Q: The target is a putative quinol monooxygenase from Actinomycetota: MTFICSARWTTTPDARDRVLDALMSLAAASRQEPGNLAYVVHVSDEDPGVLQIFENYVDEAAFDAHVASEHFQRWAVREAIPLLVTRERAFSRSVDAV

The starting binder is a nanobody, numbered sequentially: QVQLVETGGGLVQPGGSLKLSCAASGSNGRILAMGWYRQAPGKQRELVATMINGTIIESEDSVKGRFTISRDNAKNTVYLQMNSLKPEDTAVYYCNADIYENGATLYWGQGTQVTVSS

Modelled complex:
């Protein structure tokens, strides 16, 4: 089983493009983490100010390492979070019946 | 539901000091980060300092060596000691918490005003 985080970052229309720019940099760096299996950024069809992320990690400790990483510091903590209205997360475990 | 309560703001003269405090209550999950952001008039909100898993992350451009973040984990409280305050530090200071749980995981306090003026 892998550790999955489905994240939802709510921005204002004015801040959305800046948050998205930071998020694309965060995604590129996050995909290089030894414990990251996937990091997919997508935009809500209902509200373009809502950015969504599918994150897949080998285990929960790998997610903790992601949050503690320098790229999370640079792109999430310094750049994106100040511009967020809210953020939501849903944690789950993969069920792979291959 | 997490609530963040900030205290310690106020009016000070240039060169003065303030200590901000923010207590988190109502958490059902592990607090991954607690810290401080600020928003000056006409500016975007920006990082001041935060502590993530015991690691301190500070703004390098605005607070260079003048502000110290600390945390009391038993009280779920984060502090910001602000020394050598300048008029440029005038802003609303917001407490922020990142919570390890399902649902809303990023919480903002209502903010506390810091005004540095002679």
């Amino acid at each position: 089983m892998t550790f999955i985080c489905s994240a939802r970052w709510t921005t204002t229309p004015d801040a959305r493009d800046r948050v998205l720019d930071a998020l694309m940099s965060l995604a590129a760096a996050s995909r290089q983490e030894p414990g990251n299996l996937a990091y997919v950024v997508h935009v809500s069809d209902e509200d373009p100010g809502v950015l969504q992320i599918f994150e897949n990690y080998v285990d929960e400790a790998a997610f903790d390492a992601h949050v503690a990483s320098e790229h999370f510091q640079r792109w999430a903590v310094r750049e994106a979070i100040p511009l967020l209205v809210t953020r939501e997360r849903a944690f789950s475990r993969s069920v792979d019946a291959v | 539901q997490v609530q963040l309560v900030e205290t310690g703001g106020g009016l000070v003269q240039p060169g003065g000091s303030l200590k901000l405090s923010c207590a988190a209550s109502g958490s059902n999950g592990r607090i991954l980060a607690m810290g401080w952001y600020r928003q000056a008039p006409g500016k975007q909100r920006e990082l001041v300092a935060t502590m993530i898993n015991g690691t301190i992350i500070e703004s390098e451009d605005s607070v260079k060596g003048r502000f110290t973040i600390s945390r009391d984990n038993a009280k779920n409280t984060v502090y910001l000691q602000m020394n050598s305050l300048k008029p440029e530090d005038t802003a609303v200071y917001y407490c922020n918490a990142d919570i390890y749980e399902n649902g809303a995981t990023l919480y903002w306090g209502q903010g506390t005003q810091v005004t540095v003026s002679s």

A: All structures and outcomes here are model predictions, untested by experiment.

Q: How does the arginine 30 to glycine mutant bind compared with the starting design?

A: About the same, by prediction. Neither residue makes steady target contact from this CDR1 position, so the starting design remains the current lead.

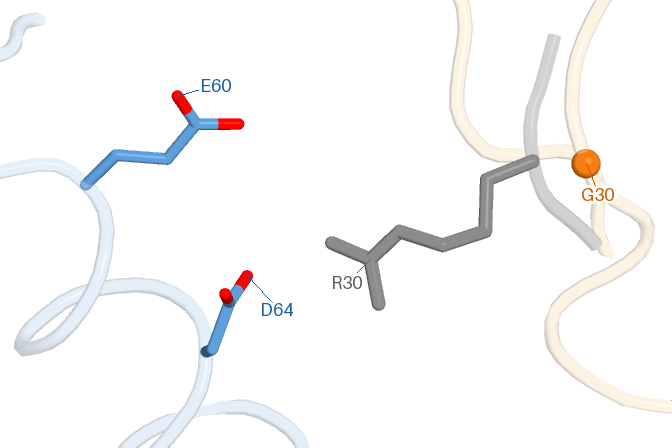
Arginine 30 to glycine with target Glu60 and Asp64; old side chains are gray, new ones orange and target residues blue. Here and below, any dashes link polar atoms that lie close in one sampled model; the text follows the consensus of the predictions, so the two can differ.

Q: Does arginine 30 to histidine, with leucine 32 to proline, bind less or more avidly than the current lead?

A: About equally, the model suggests. Position 30 stays unengaged, and proline gives up only a glancing contact with target Arg89. Binder Tyr100 trades target Glu60 and Phe91 for Val67. Neither mutation is kept.

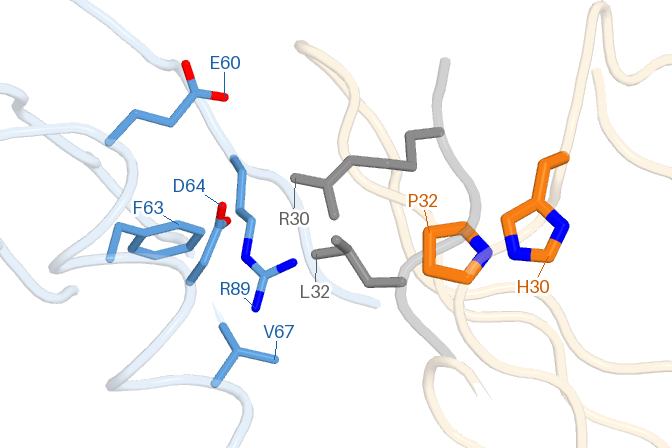
Arginine 30 to histidine and leucine 32 to proline, with target Glu60, Val67 and Arg89.

Q: Is the aspartate 98 to lysine mutant stronger or weaker?

A: Far weaker in prediction, with no reliable binding pose. This CDR3 aspartate forms salt bridges with target Arg87 and Arg89, which probably repel lysine.

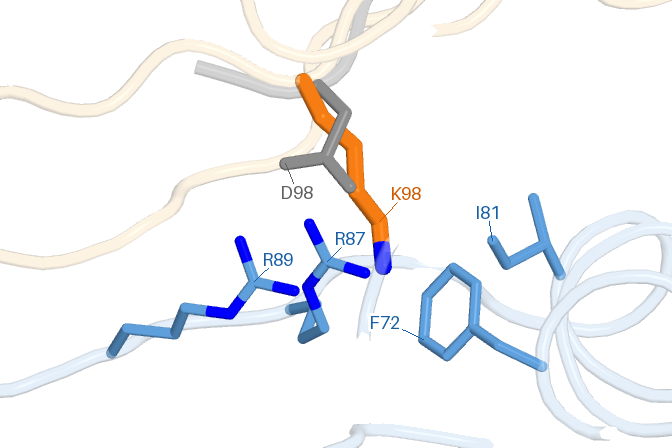
Aspartate 98 to lysine, overlaid on the earlier pose, with target Arg87 and Arg89.

Q: Is binding worse after tyrosine 100 to glutamine?

A: No, it is modelled as about the same. Glutamine loses target Phe63 but keeps the hydrogen bond to Glu60 and packing against Phe91, so a ring seems optional. The current lead stands.

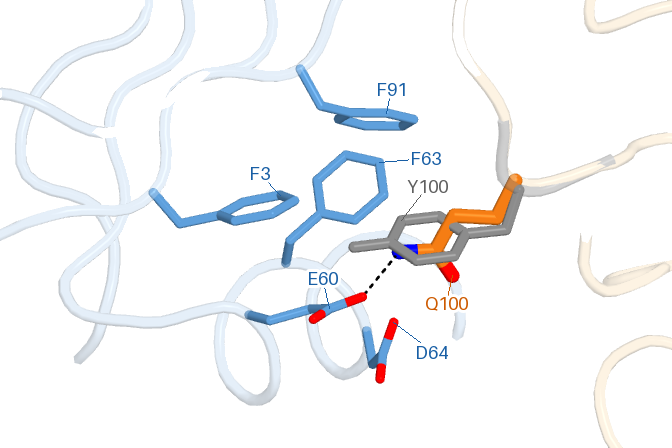
Tyrosine 100 to glutamine, with target Glu60, Phe63 and Phe91.

Q: Would you expect threonine 50 to asparagine to destabilise the complex?

A: No, it is predicted to stabilise it, and this mutant becomes the current lead. In CDR2, threonine only grazes target Val77; asparagine packs against it, and its amide hydrogen-bonds to Gln73. Binder Arg30 also gains a salt bridge to target Glu60, and binder Ile52 meets target Gln73. These gains apparently outweigh lost contacts with target Arg78, Pro82 and Leu83.

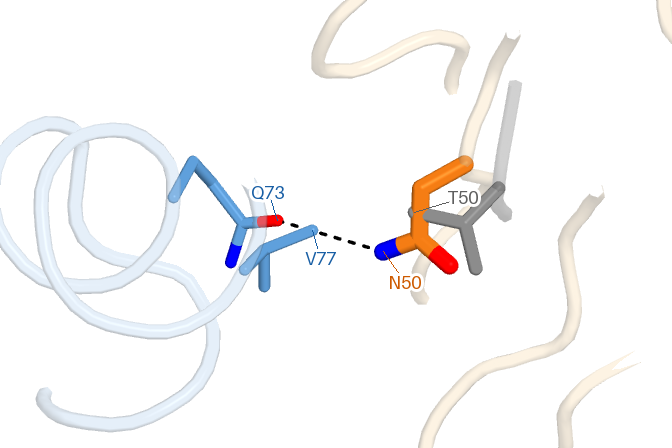
Threonine 50 to asparagine, with target Gln73 and Val77.

Q: How does tyrosine 100 to histidine, with leucine 106 to valine, compare with the current lead?

A: It is predicted to bind more weakly. Histidine retains target Phe91 but loses Phe3, Glu60 and Phe63. The shorter valine gains a backbone hydrogen bond with target Arg87 but no longer reaches Ile81, and binder Thr105 loses a hydrogen bond to that arginine. Either mutation could be responsible.

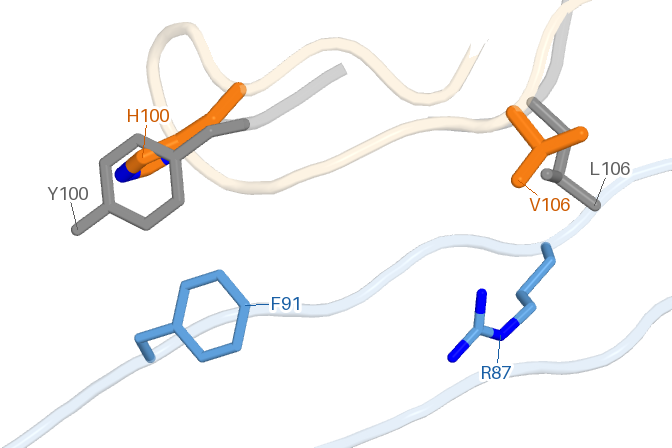
Tyrosine 100 to histidine and leucine 106 to valine, with target Arg87 and Phe91 and the old binder overlaid on the new pose.

Q: Does asparagine 96 to glutamine bind less or more avidly?

A: About equally, as computed. Both amides merely brush target Ile81, so asparagine stays.

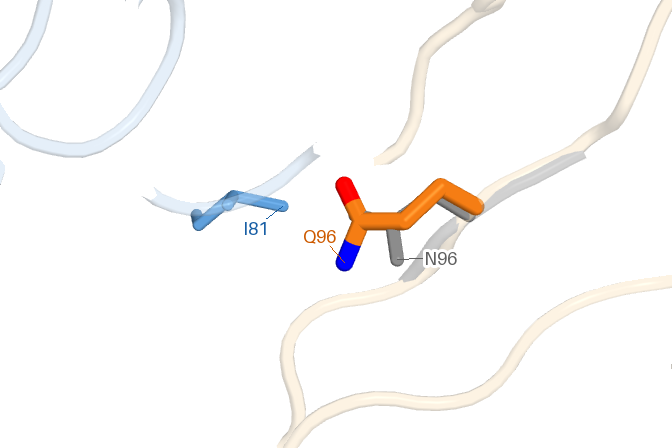
Asparagine 96 to glutamine, with target Ile81.

Q: Does asparagine 96 to leucine, with tyrosine 100 to tryptophan, give a stronger or weaker binder?

A: A weaker one, by prediction. Leucine still only skims target Ile81. Tryptophan lies against target Glu60, Phe63 and Asp64, giving up Phe3, Phe91 and the Glu60 hydrogen bond, while binder Arg30 loses its bridge to that glutamate. The larger ring may fit poorly, though the pair leaves the cause uncertain.

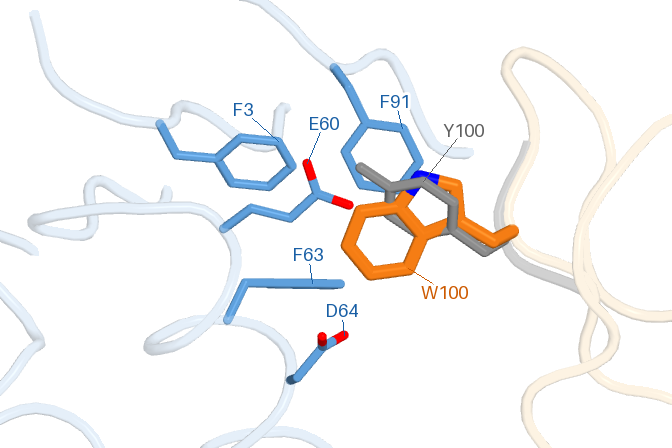
Tyrosine 100 to tryptophan, with target Phe3, Glu60, Phe63, Asp64 and Phe91.

Q: Is binding worse after leucine 106 to isoleucine?

A: Yes, it is predicted to be far worse. Isoleucine still packs against target Ile81 and Arg87, even adding a backbone hydrogen bond with the latter. Elsewhere, binder Tyr37, Ile52 and Tyr100 lose some packing while other contacts return. Branching beside the backbone may be awkward here, as with valine, but the contacts do not explain so large a drop.

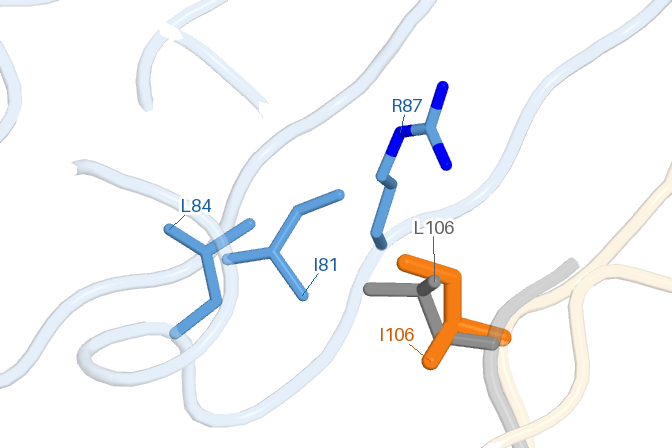
Leucine 106 to isoleucine, with target Ile81, Leu84 and Arg87.

Q: Would you expect aspartate 98 to glycine to destabilise the complex?

A: No, predicted stability is about the same. The bridges to target Arg87 and Arg89 vanish, as do those of binder Arg30. However, the pose shifts, and new contacts with target Val77, Pro82 and Leu83 may compensate. Aspartate stays, though it seems dispensable.

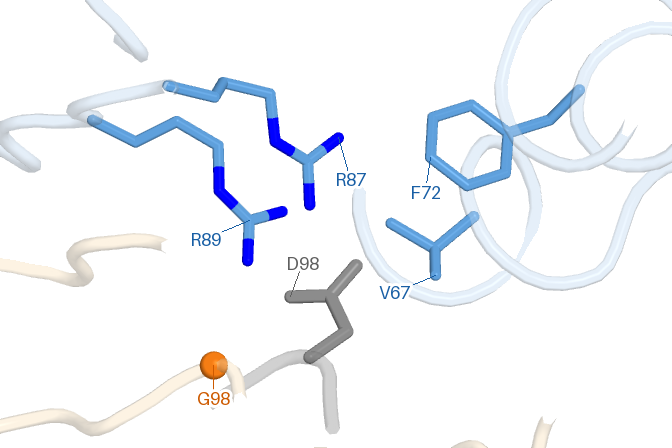
Aspartate 98 to glycine, with target Arg87 and Arg89.

Q: How does the glutamate 101 to serine mutant compare?

A: It is predicted to bind more tightly and becomes the current lead. Both residues make only marginal contact with target Arg89 and Phe91, so the contacts leave the gain unexplained.

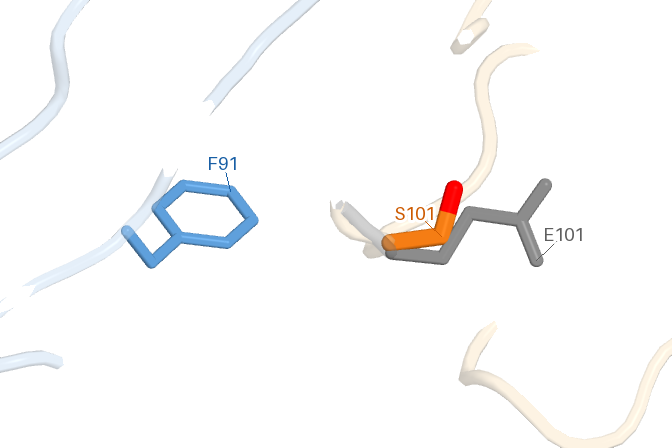
Glutamate 101 to serine, with target Phe91.

Q: Does alanine 104 to leucine bind less or more avidly?

A: About equally in the model. Alanine grazes target Arg87 and Glu88, whereas the longer leucine packs against Thr86. Binder Ile52 and Tyr100 lose some packing, perhaps cancelling any benefit, and alanine stays.

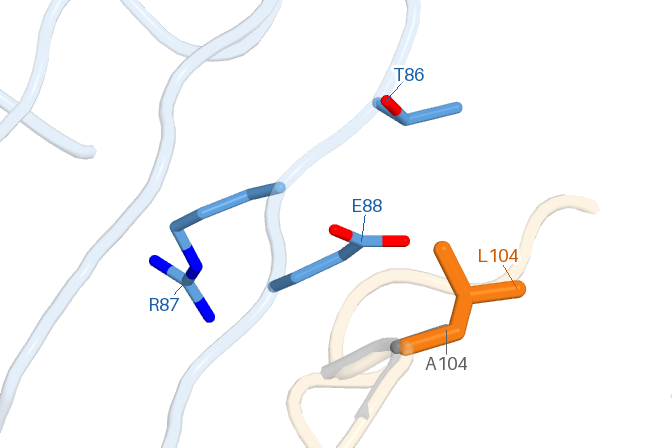
Alanine 104 to leucine, with target Thr86, Arg87 and Glu88.

Q: Is the aspartate 98 to arginine mutant stronger or weaker?

A: Far weaker by prediction, and the model finds no convincing pose. As with lysine, a long, positive side chain replaces the partner of target Arg87 and Arg89. Since glycine is tolerated, repulsion or crowding probably matters more than the missing bridges.

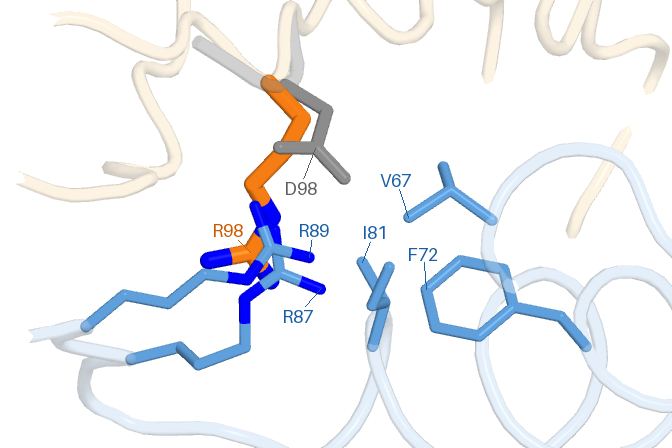
Aspartate 98 to arginine, overlaid on the earlier pose, with target Arg87 and Arg89.

Q: Is binding worse after arginine 30 to lysine?

A: Yes, it is computed to be worse. In the current lead, Arg30 bridges target Glu60 and Asp64; lysine has the same charge but holds neither, perhaps for want of arginine's broad guanidinium group. Binder Ile52 also loses target Ala68 and Gln73. The earlier, harmless replacements at position 30 come before these bridges form, which may explain the difference.

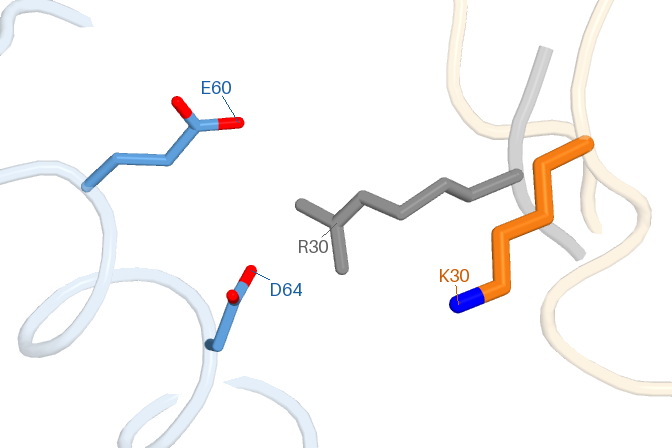
Arginine 30 to lysine, with target Glu60 and Asp64.

Q: Would you expect tyrosine 100 to methionine, with threonine 105 to serine, to destabilise the complex?

A: No, the prediction is a more stable complex, making this the current lead. Methionine loses the hydrogen bond to target Glu60 but still packs against Phe3, Glu60, Phe63 and Phe91; its flexible, nonpolar chain may suit that largely aromatic patch. Serine preserves threonine's hydrogen bonds to target Arg87 and packing against Arg89. Neither mutation can be credited alone.

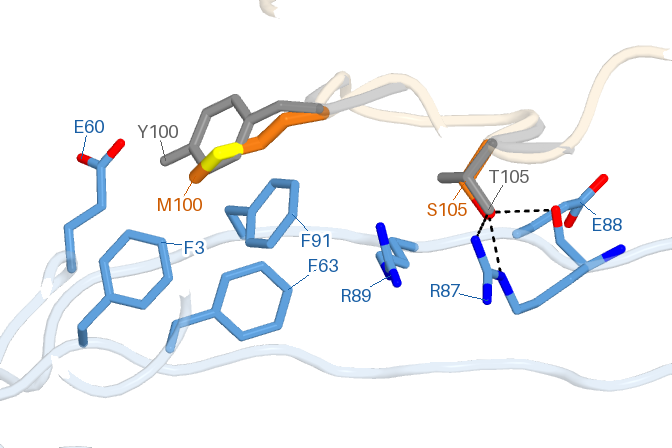
Tyrosine 100 to methionine and threonine 105 to serine, with target Phe3, Phe63, Arg87, Arg89 and Phe91.

Q: How does the isoleucine 56 to tyrosine mutant compare?

A: Predicted binding is about the same. Tyrosine exchanges a faint contact with target Ala68 for packing against Gln73, without evident benefit, so isoleucine stays.

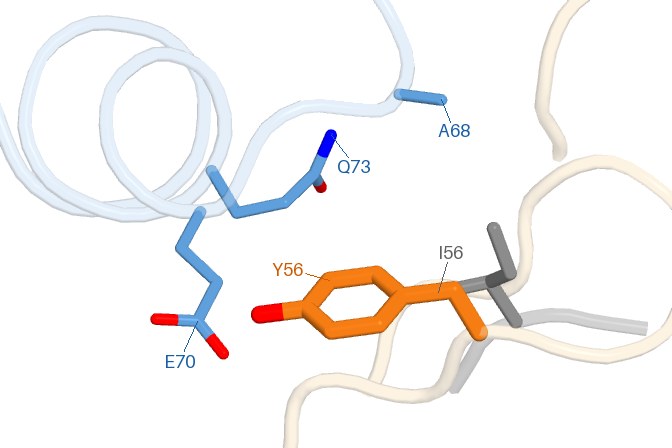
Isoleucine 56 to tyrosine, with target Ala68 and Gln73.

Q: Does glycine 103 to leucine, with serine 105 to aspartate, bind less or more avidly?

A: Far less avidly, by prediction. Glycine's backbone hydrogen bond to target Arg89 disappears, and leucine finds no steady contact. Aspartate swaps serine's bonds to target Arg87 for bonds to the Glu88 and Arg89 backbone, bringing its negative charge near Glu88. Disrupted strand pairing and repulsion may both contribute.

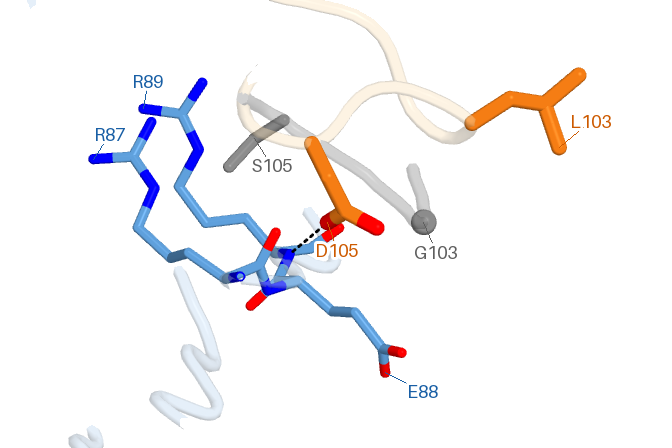
Glycine 103 to leucine and serine 105 to aspartate, with target Arg87, Glu88 and Arg89.

Q: Which design is best overall?

A: The one combining threonine 50 to asparagine, tyrosine 100 to methionine, glutamate 101 to serine and threonine 105 to serine. It is predicted to bind far better than the starting design, with a confidently modelled interface.

Its sequence is: QVQLVETGGGLVQPGGSLKLSCAASGSNGRILAMGWYRQAPGKQRELVANMINGTIIESEDSVKGRFTISRDNAKNTVYLQMNSLKPEDTAVYYCNADIMSNGASLYWGQGTQVTVSS

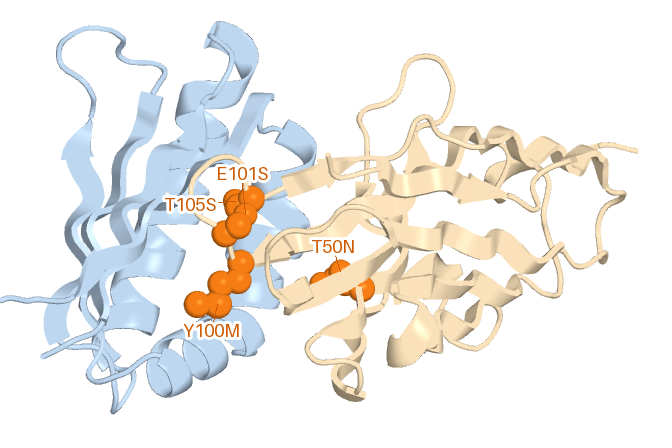
The final complex, with the target pale blue, the binder pale orange and mutated side chains as orange spheres.

Q: What does this target want from a binder?

A: The predictions favor a CDR3 that pairs with the target strand from Arg87 to Phe91, using binder Asn102, Gly103 and a small hydroxyl side chain at 105. They favor serine over glutamate at 101, leucine at 106 against target Ile81, and methionine at 100 against the phenylalanine patch, at least alongside Ser105.

On the target's helices, they favor binder Asn50 against Val77 and binder Arg30 bridging Glu60 and Asp64. Framework residues Tyr37, Arg45, Leu47 and Trp108, never varied, cover target Val77, Arg78, Ile81 and Pro82.

They argue against positive residues at binder position 98, where aspartate or glycine serves, and against isoleucine at 106 or lysine at 30. Histidine or tryptophan at 100, valine at 106, leucine at 103 and aspartate at 105 also look unfavorable, though each appears only in a double mutant.